# Substitutions in a minibinder against a small CPxCG-related zinc finger protein

The target was the small CPxCG-related zinc finger protein from Haloferacaceae.

Target sequence: MTDSYVCPHCGHIEERPYRVRLIVLTCPDCGENGRFIHRSLADRLDEVPEPQRPEDWEEMPLDDRLRYAIREELLDISFTGPI

Starting binder sequence: SRRELMEEARELLEEIERLFEIVKKLPVSEKTKKNIEIDIMFYKEHLGAAEKAGTKRDFRDLIKFGKRLRAELRSLQ

This is the structural model for those sequences.
């Protein structure tokens, strides 16, 4: 089973045989070198309560949302080490 | 080679961490410092995973990001 990482700009999916919160890739679809976030963290960002979201949340790329969430301590986003 | 790229990514991280220690002492906003700290954490996590199970592409893309992070750190001095 591989882990999926989402391009924050276009939604392109990359798979890797390792689990981390985020990987850095140059997206083959949009060309941006960006912070591809783990699919499960993208899902958990949708769970951030609306009152805690900044007004521009919907305009933020996913990786900016993740960084905001970590900085503001909005989610417990720690991963345990590999299996 | 993969090993050469891995070594380059490691050396770049060392430089990034050295630059960040300088930036931490500067009158830069705490938001900016925290954002950079988080990006360094992302770099370190990906590097560690890439060392165990990554490819040359993983290292090349990480190095590109690291060079941007290094440039940002230099610009704050």
């Amino acid at each position: 089973m591989t882990d999926s990482y989402v391009c924050p700009h276009c939604g392109h999916i990359e798979e890797r045989p390792y689990r981390v919160r985020l990987i850095v890739l140059t997206c083959p679809d949009c060309g941006e070198n960006g912070r591809f976030i783990h699919r499960s963290l993208a899902d958990r960002l949708d769970e951030v309560p609306e009152p805690q979201r900044p007004e521009d949340w919907e305009e933020m790329p996913l990786d900016d949302r993740l960084r905001y969430a970590i900085r503001e301590e909005l989610l417990d986003i720690s991963f345990t080490g590999p299996i | 080679s993969r090993r050469e790229l891995m070594e380059e990514a490691r050396e770049l991280l060392e430089e990034i961490e050295r630059l960040f220690e300088i930036v931490k002492k500067l009158p830069v906003s705490e938001k900016t410092k925290k954002n950079i700290e988080i990006d360094i954490m992302f770099y370190k996590e990906h590097l560690g995973a890439a060392e165990k199970a990554g490819t040359k592409r993983d290292f090349r893309d990480l190095i590109k990001f690291g060079k941007r992070l290094r440039a940002e750190l230099r610009s704050l001095q």

All structures and outcomes below were predicted by computation, and none was measured in an experiment.

## 1. Lys34Ala and Asn35Ser

Lys34Ala and Asn35Ser in binder helix 2 were expected to leave affinity for the target about intact. Ala34 still lay against target Arg71, as the lysine had. Asn35 had packed against target Arg67 and hydrogen-bonded to Arg71, whereas the shorter serine only grazed them, suggesting that this hydrogen bond was dispensable. The starting design remained the baseline, the best design so far.

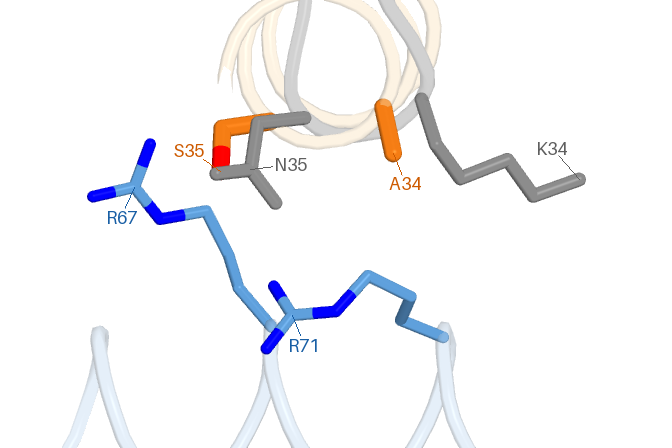
Binder Lys34Ala and Asn35Ser, with old side chains in gray, new ones in orange, and target Arg67 and Arg71 in blue. Throughout, dashed lines are the polar contacts of just the one model drawn; the discussion ignores those that don't recur across predictions.

## 2. Phe65Tyr

The binder with Phe65Tyr, in helix 3, was predicted to bind more avidly than the baseline. Both rings rested on target Val24 and Arg35. The residue's backbone hydrogen bond to target Asn33 disappeared, while binder Phe42 gained contact with target Arg67. A hydroxyl may suit the polar surroundings of an arginine, but the contacts did not clearly explain the gain. Tyr65 was carried forward.

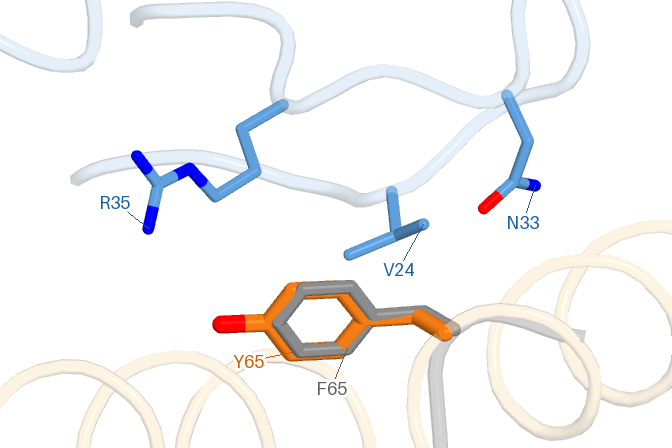
Binder Phe65Tyr with target Val24, Asn33 and Arg35.

## 3. Met41Tyr and Ala49Arg

The variant with Met41Tyr and Ala49Arg, both in helix 2, was modelled as a much weaker binder than the baseline. Met41 had leaned on target Arg21; the tyrosine hydrogen-bonded to it and to the backbone of target Phe79. Arg49 kept alanine's contact with target Tyr18 and reached Val20 and the Arg19 backbone. These added contacts did not explain the loss, although positive charge beside an arginine-bearing loop may have been costly. Neither substitution was kept.

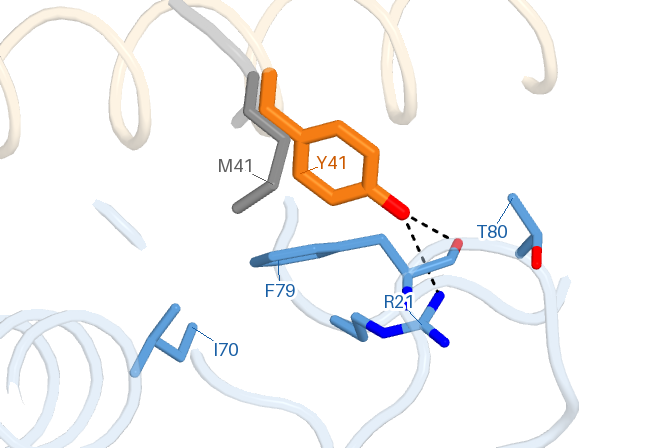
Binder Met41Tyr with target Arg21, Ile70, Phe79 and Thr80.

## 4. Arg57Glu and Tyr65Phe

The predicted effect of Arg57Glu and Tyr65Phe on affinity was strongly detrimental. In helix 3, Arg57 had formed a salt bridge with target Glu14 and a hydrogen bond to the Thr26 backbone; glutamate found no lasting partner. Phe65 still covered target Val24 and Arg35, but reversed the earlier improvement. That reversal probably contributed, perhaps alongside repulsion between binder Glu57 and target Glu14. The baseline stood.

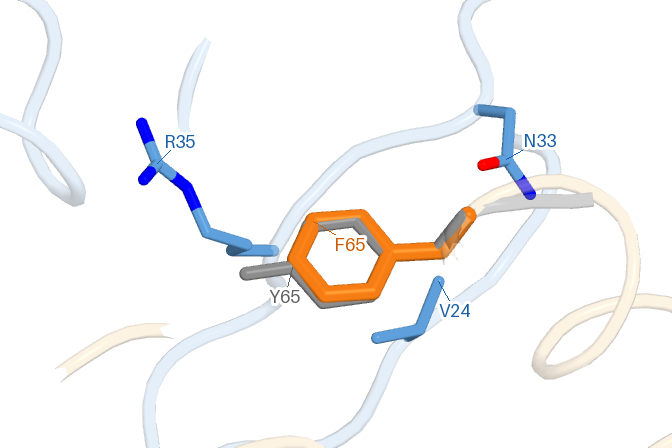
Binder Tyr65Phe with target Val24, Asn33 and Arg35.

## 5. Asn35Trp and Lys64Gln

Per the model, Asn35Trp with Lys64Gln probably impaired recognition of the target severely. Trp35 lay against target Arg67 and Arg71 without asparagine's hydrogen bond, and binder Ile38, Met41 and Phe42 each lost contact with a target arginine. In helix 3, Gln64 preserved lysine's contacts with target Thr26 and Asn33. Crowding by the indole was therefore a plausible cause, though it was not isolated. The variant was dropped.

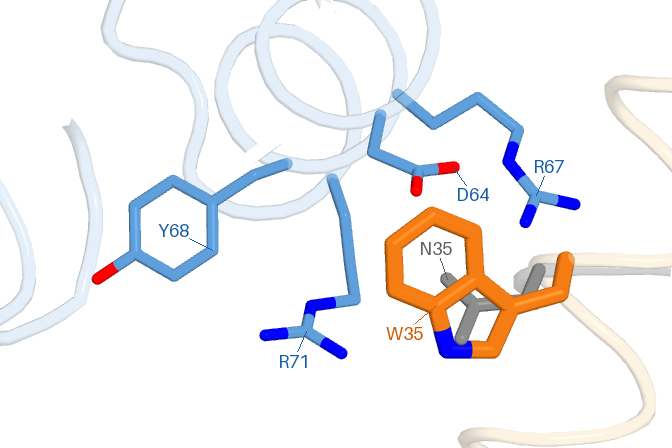
Binder Asn35Trp with target Asp64, Arg67, Tyr68 and Arg71.

## 6. Phe42Met

Phe42Met in binder helix 2 was expected to leave affinity essentially unchanged. Phenylalanine had nestled among target Leu22, Leu66, Arg67 and Ile70. Methionine gave up Ile70 and reached target Arg35 and Phe79, while binder His46 lost touch with target Tyr18. This largely hydrophobic patch apparently did not require a ring. The baseline kept Phe42.

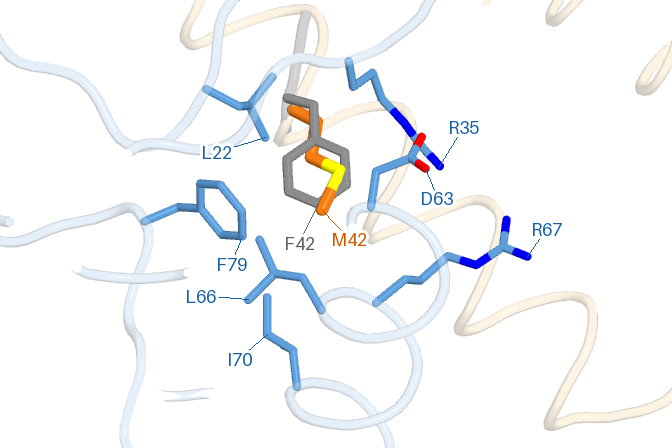
Binder Phe42Met with target Leu22, Arg35, Leu66, Arg67, Ile70 and Phe79.

## 7. Phe42Leu and Arg57Gln

The binder with Phe42Leu and Arg57Gln was computed to bind more avidly than the baseline. Leu42 retained target Leu22 and Ile70, exchanging Leu66 and Arg67 for Arg21. Gln57 had no persistent contact, so the salt bridge to target Glu14 vanished, but so did a positive charge close to target Arg16. Binder Tyr65 also gained a hydrogen bond to target Arg35. Better fit or reduced repulsion could have been responsible, and both substitutions entered the baseline.

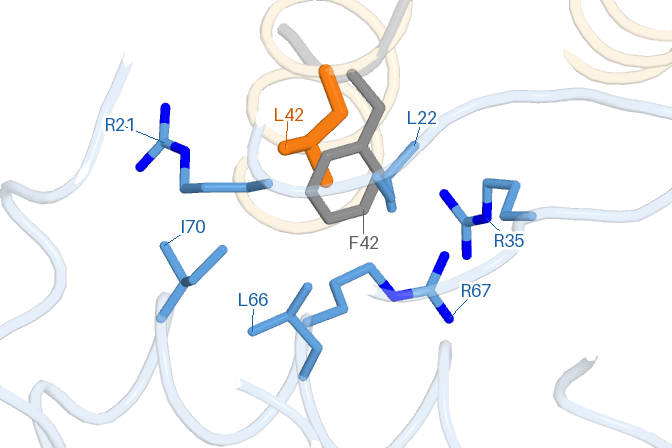
Binder Phe42Leu with target Arg21, Leu22, Leu66, Arg67 and Ile70.

## 8. Lys34Trp

Built from the new baseline, the Lys34Trp variant was predicted to be by far the weaker binder. Lysine had touched target Arg71, and tryptophan spread across Arg67 as well. Binder Asn35 lost its hydrogen bond to Arg71, but variant 1 had tolerated that loss. Since alanine had been accepted at binder position 34, excess bulk seemed the likelier problem. Lys34 stayed.

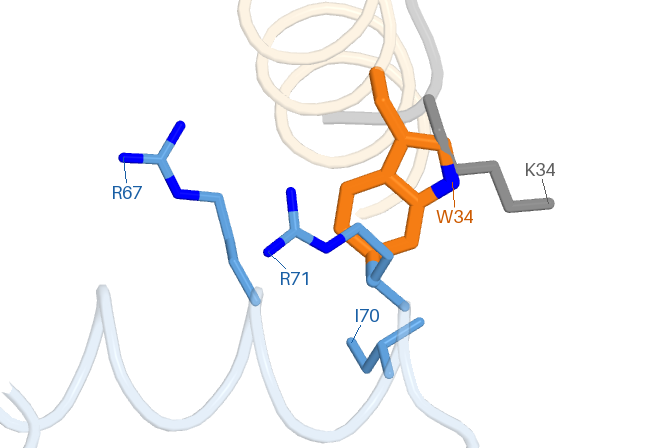
Binder Lys34Trp with target Arg67, Ile70 and Arg71.

## 9. Glu45Asp

The computed effect of Glu45Asp, in helix 2, on affinity was sharply detrimental. Aspartate preserved glutamate's salt bridge with target Arg21 and added contacts with Val20 and the Arg21 backbone. The contacts thus offered no clear explanation, though a shorter side chain may have held the charge pair in poorer geometry. Glu45 was retained.

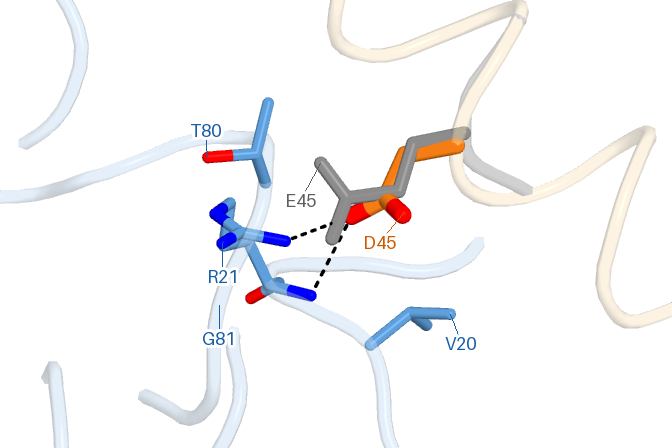
Binder Glu45Asp with target Val20, Arg21, Thr80 and Gly81.

## 10. Ile38Val and Asp58Asn

According to the model, Ile38Val with Asp58Asn probably weakened recognition greatly. In helix 2, valine still met target Arg67, Ile70 and Arg71. In helix 3, neutral Asn58 lost aspartate's salt bridge to target Arg16 and its hydrogen bond to Tyr18, merely resting against that ring. The binder shifted, and its His46 lost a hydrogen bond to the target Val24 backbone. Either the charge or the fuller hydrophobic side chain may have helped hold it in register. Both substitutions were discarded.

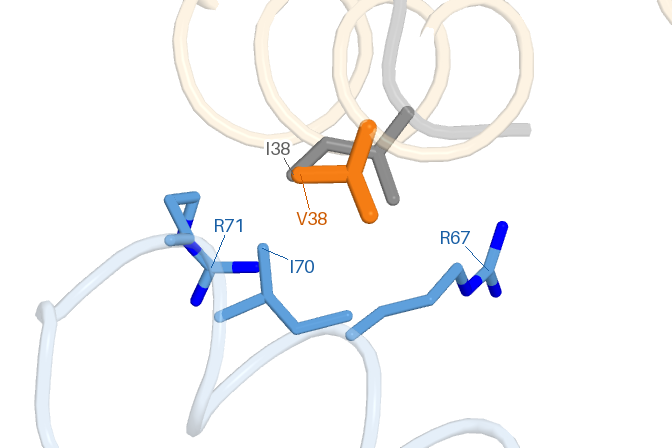
Binder Ile38Val with target Arg67, Ile70 and Arg71.

## 11. Lys64Glu and Tyr65Lys

Lys64Glu and Tyr65Lys in the binder were expected to lower affinity substantially. Glu64 stayed against target Asn33. Lys65 still reached target Val24 and Arg35, but replaced tyrosine's hydrogen bond to Arg35 with a nearby like charge, and binder Arg68 lost contacts with target Asn33. Repulsion and removal of the ring were plausible causes, although Glu64 could have contributed. The baseline was unchanged.

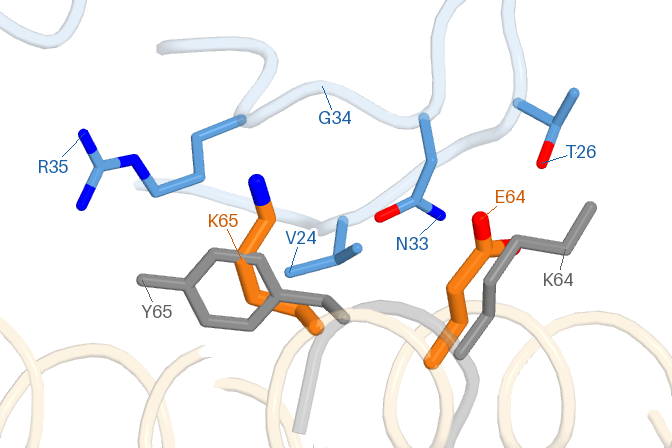
Binder Lys64Glu and Tyr65Lys with target Val24, Thr26, Asn33 and Arg35.

## 12. Asp39Trp and Ala49Phe

The binder with Asp39Trp and Ala49Phe was predicted to bind far less avidly than the baseline. From helix 2, Asp39 had formed salt bridges with target Arg35 and Arg67. The variant docked differently, with Trp39 against target Gly81 and Pro82, and position 49 moved from target Tyr18 to Val24 and Arg35. Loss of an acidic anchor, added bulk, or both may have undone the original arrangement. Neither substitution was adopted.

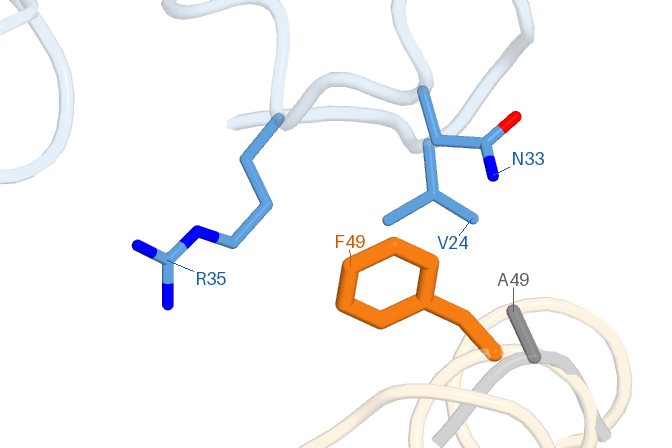
Binder Ala49Phe, with the old binder laid onto the new pose, beside target Val24, Asn33 and Arg35.

## 13. Asn35Tyr and Asp61Phe

The variant carrying Asn35Tyr and Asp61Phe was modelled as a weaker binder than the baseline. Tyr35 contacted target Arg67 and Arg71 without a hydrogen bond. In helix 3, Asp61 had hydrogen-bonded to target Thr26 and, through its own backbone, to Asn33. Phenylalanine only lay along target Val24, Leu25 and Thr26. That strand may prefer a polar partner, though bulk at binder position 35 could also have mattered. The pair was set aside.

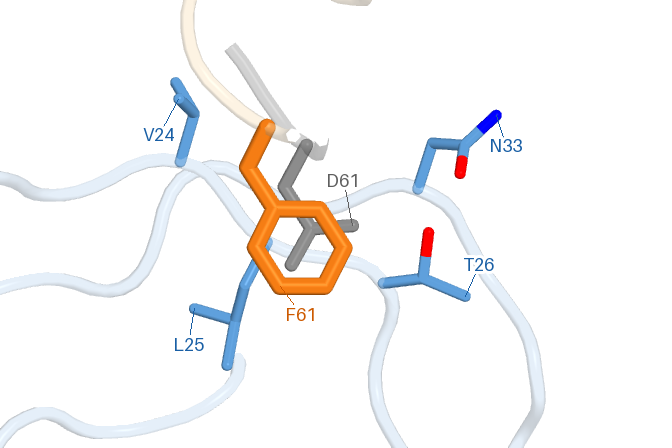
Binder Asp61Phe with target Val24, Leu25, Thr26 and Asn33.

## 14. Asp61Gln and Lys64Thr

For Asp61Gln with Lys64Thr, no appreciable effect on affinity was expected. Glutamine maintained the hydrogen bonds to the side chain and backbone of target Thr26. Thr64 fell away from target Asn33, to which binder Arg68 also stopped hydrogen-bonding. This suggested that hydrogen bonding mattered more than charge at binder position 61. The baseline was not replaced.

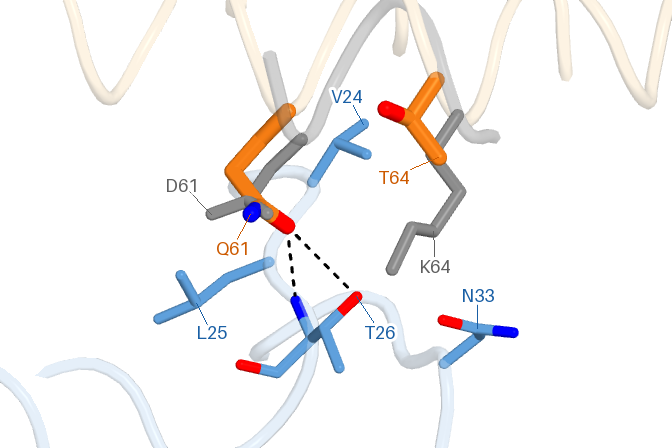
Binder Asp61Gln and Lys64Thr with target Val24, Leu25, Thr26 and Asn33.

## 15. Ile38Gln

In the model, Ile38Gln probably impaired recognition of the target to a large degree. Isoleucine had fitted against Arg67, Ile70 and Arg71 on the target helix. Glutamine instead hydrogen-bonded to Arg67 and touched target Phe79, while binder Lys31, Lys34 and Asn35 lost contacts with Arg71. A polar bond seemed a poor replacement for hydrophobic packing here, and Ile38 remained.

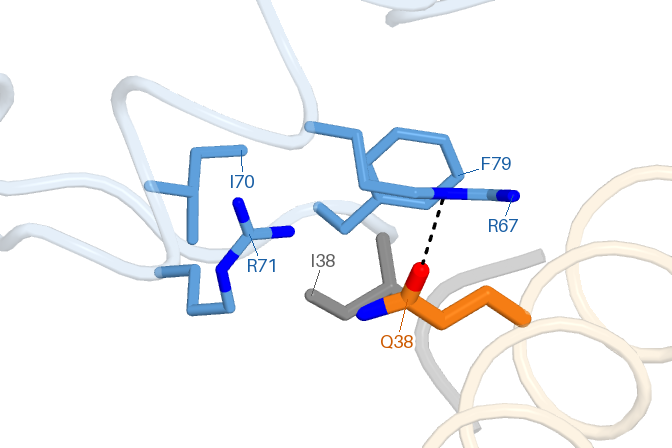
Binder Ile38Gln with target Arg67, Ile70, Arg71 and Phe79.

## 16. Glu45Trp

Glu45Trp in the binder was expected to lower affinity greatly. The indole lay against target Arg21, Phe79 and Gly81, but the salt bridge to Arg21 was gone, as was the contact between binder Leu42 and that arginine. Extra surface apparently could not replace a well-placed charge pair. The baseline kept its glutamate.

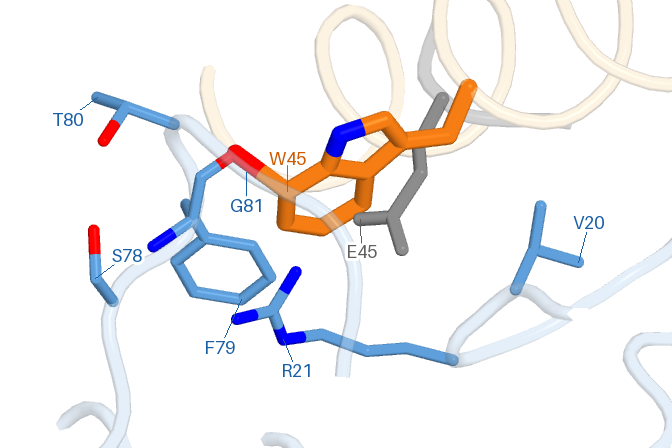
Binder Glu45Trp with target Val20, Arg21, Phe79 and Gly81.

## 17. His46Phe and Asp61Glu

The binder with His46Phe and Asp61Glu was predicted to bind about as avidly as the baseline. In helix 2, Phe46 kept histidine's packing against target Tyr18, Ile23 and Val24 without its hydrogen bonds. Glu61 hydrogen-bonded to target Thr26 and Asn33, as Asp61 had. Ring packing may have sufficed at binder position 46, unless the substitutions offset each other. Neither was carried forward.

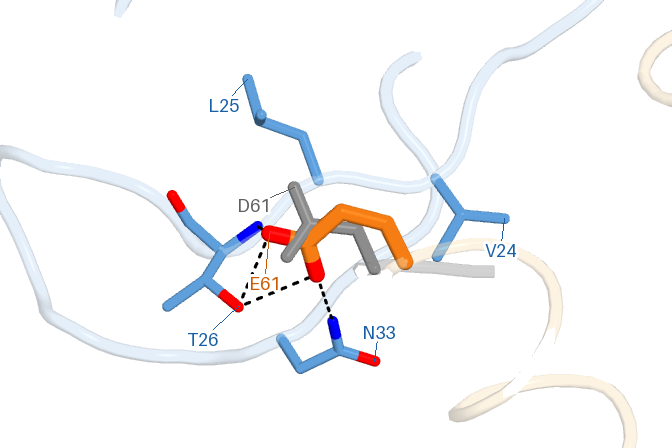
Binder Asp61Glu with target Val24, Leu25, Thr26 and Asn33.

## 18. Glu45Lys and Tyr65Leu

The variant combining Glu45Lys and Tyr65Leu was computed to be a much weaker binder than the baseline. It could not be placed reliably on the target, so its contacts were unknown. In the baseline, Glu45 had paired with target Arg21, which lysine would tend to repel, and Tyr65 had offered target Arg35 a ring and hydroxyl that leucine lacks. Either change might explain the result, and both were rejected.

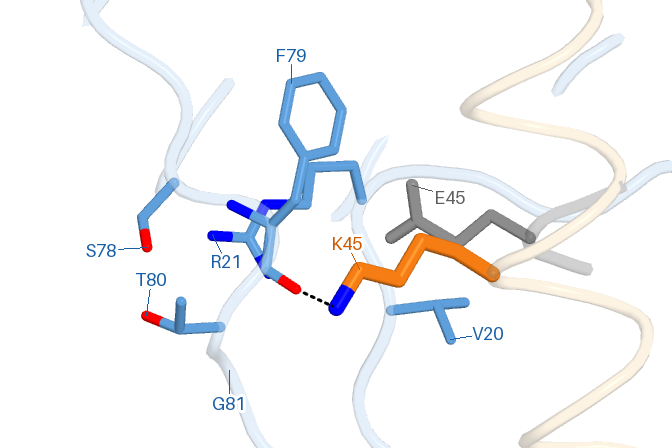
Binder Glu45Lys with target Val20, Arg21, Phe79 and Gly81.

## 19. Ala49Val and Ala50Leu

The predicted effect of Ala49Val and Ala50Leu, both in helix 2, on affinity was beneficial. Val49 extended alanine's contact with target Tyr18 to Val20. Leu50 just brushed Tyr18, where alanine had made no regular contact. Binder Ala53 also settled against that ring, while binder His46 and Asp58 lost their hydrogen bonds to it. Modest hydrophobic coverage of this target loop may have outweighed those losses. Both substitutions were kept.

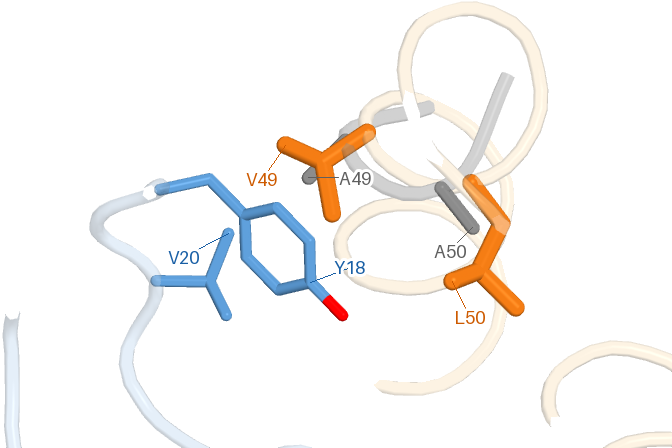
Binder Ala49Val and Ala50Leu with target Tyr18 and Val20.

## What the predictions favored

Variant 19 was the best design overall and was predicted to bind far better than the start. It carried Phe42Leu, Ala49Val, Ala50Leu, Arg57Gln and Phe65Tyr, and its interface was modelled with confidence.

Final binder sequence: SRRELMEEARELLEEIERLFEIVKKLPVSEKTKKNIEIDIMLYKEHLGVLEKAGTKQDFRDLIKYGKRLRAELRSLQ

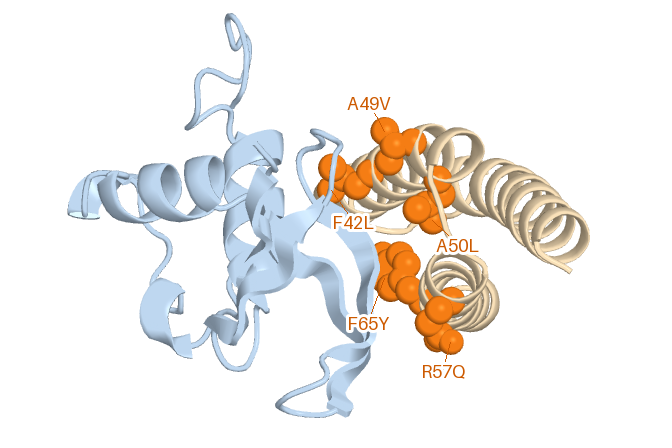
The final complex, with the target in pale blue, the binder in pale orange, and side chains that differ from the start as orange spheres.

Binder helices 2 and 3 carried the interface, and the predictions favored acidic side chains facing the target's arginines: Asp39 with target Arg35 and Arg67, Glu45 with target Arg21, and Asp58 with target Arg16. The evidence was most direct for Glu45, where even aspartate fared much worse; the others were changed only in pairs.

Among these charges, the predictions favored moderately sized hydrophobic residues: Ile38 against the target helix around Ile70, Leu42 against target Leu22, and Val49 with Leu50 near target Tyr18. At binder position 65, tyrosine over target Val24 and Arg35 was the only improvement isolated by a single substitution. Binder position 46 appeared to accept either ring tried, and position 61 suited side chains able to hydrogen-bond to target Thr26.

The predictions disfavored variants with large aromatics at binder positions 34, 35, 39, 41, 45, 49 or 61, glutamine at 38, or positive charge at 45, 49 or 65, although many of these were tested only alongside another substitution. Overall, they favored matching the target's charge and shape over simply adding contacts.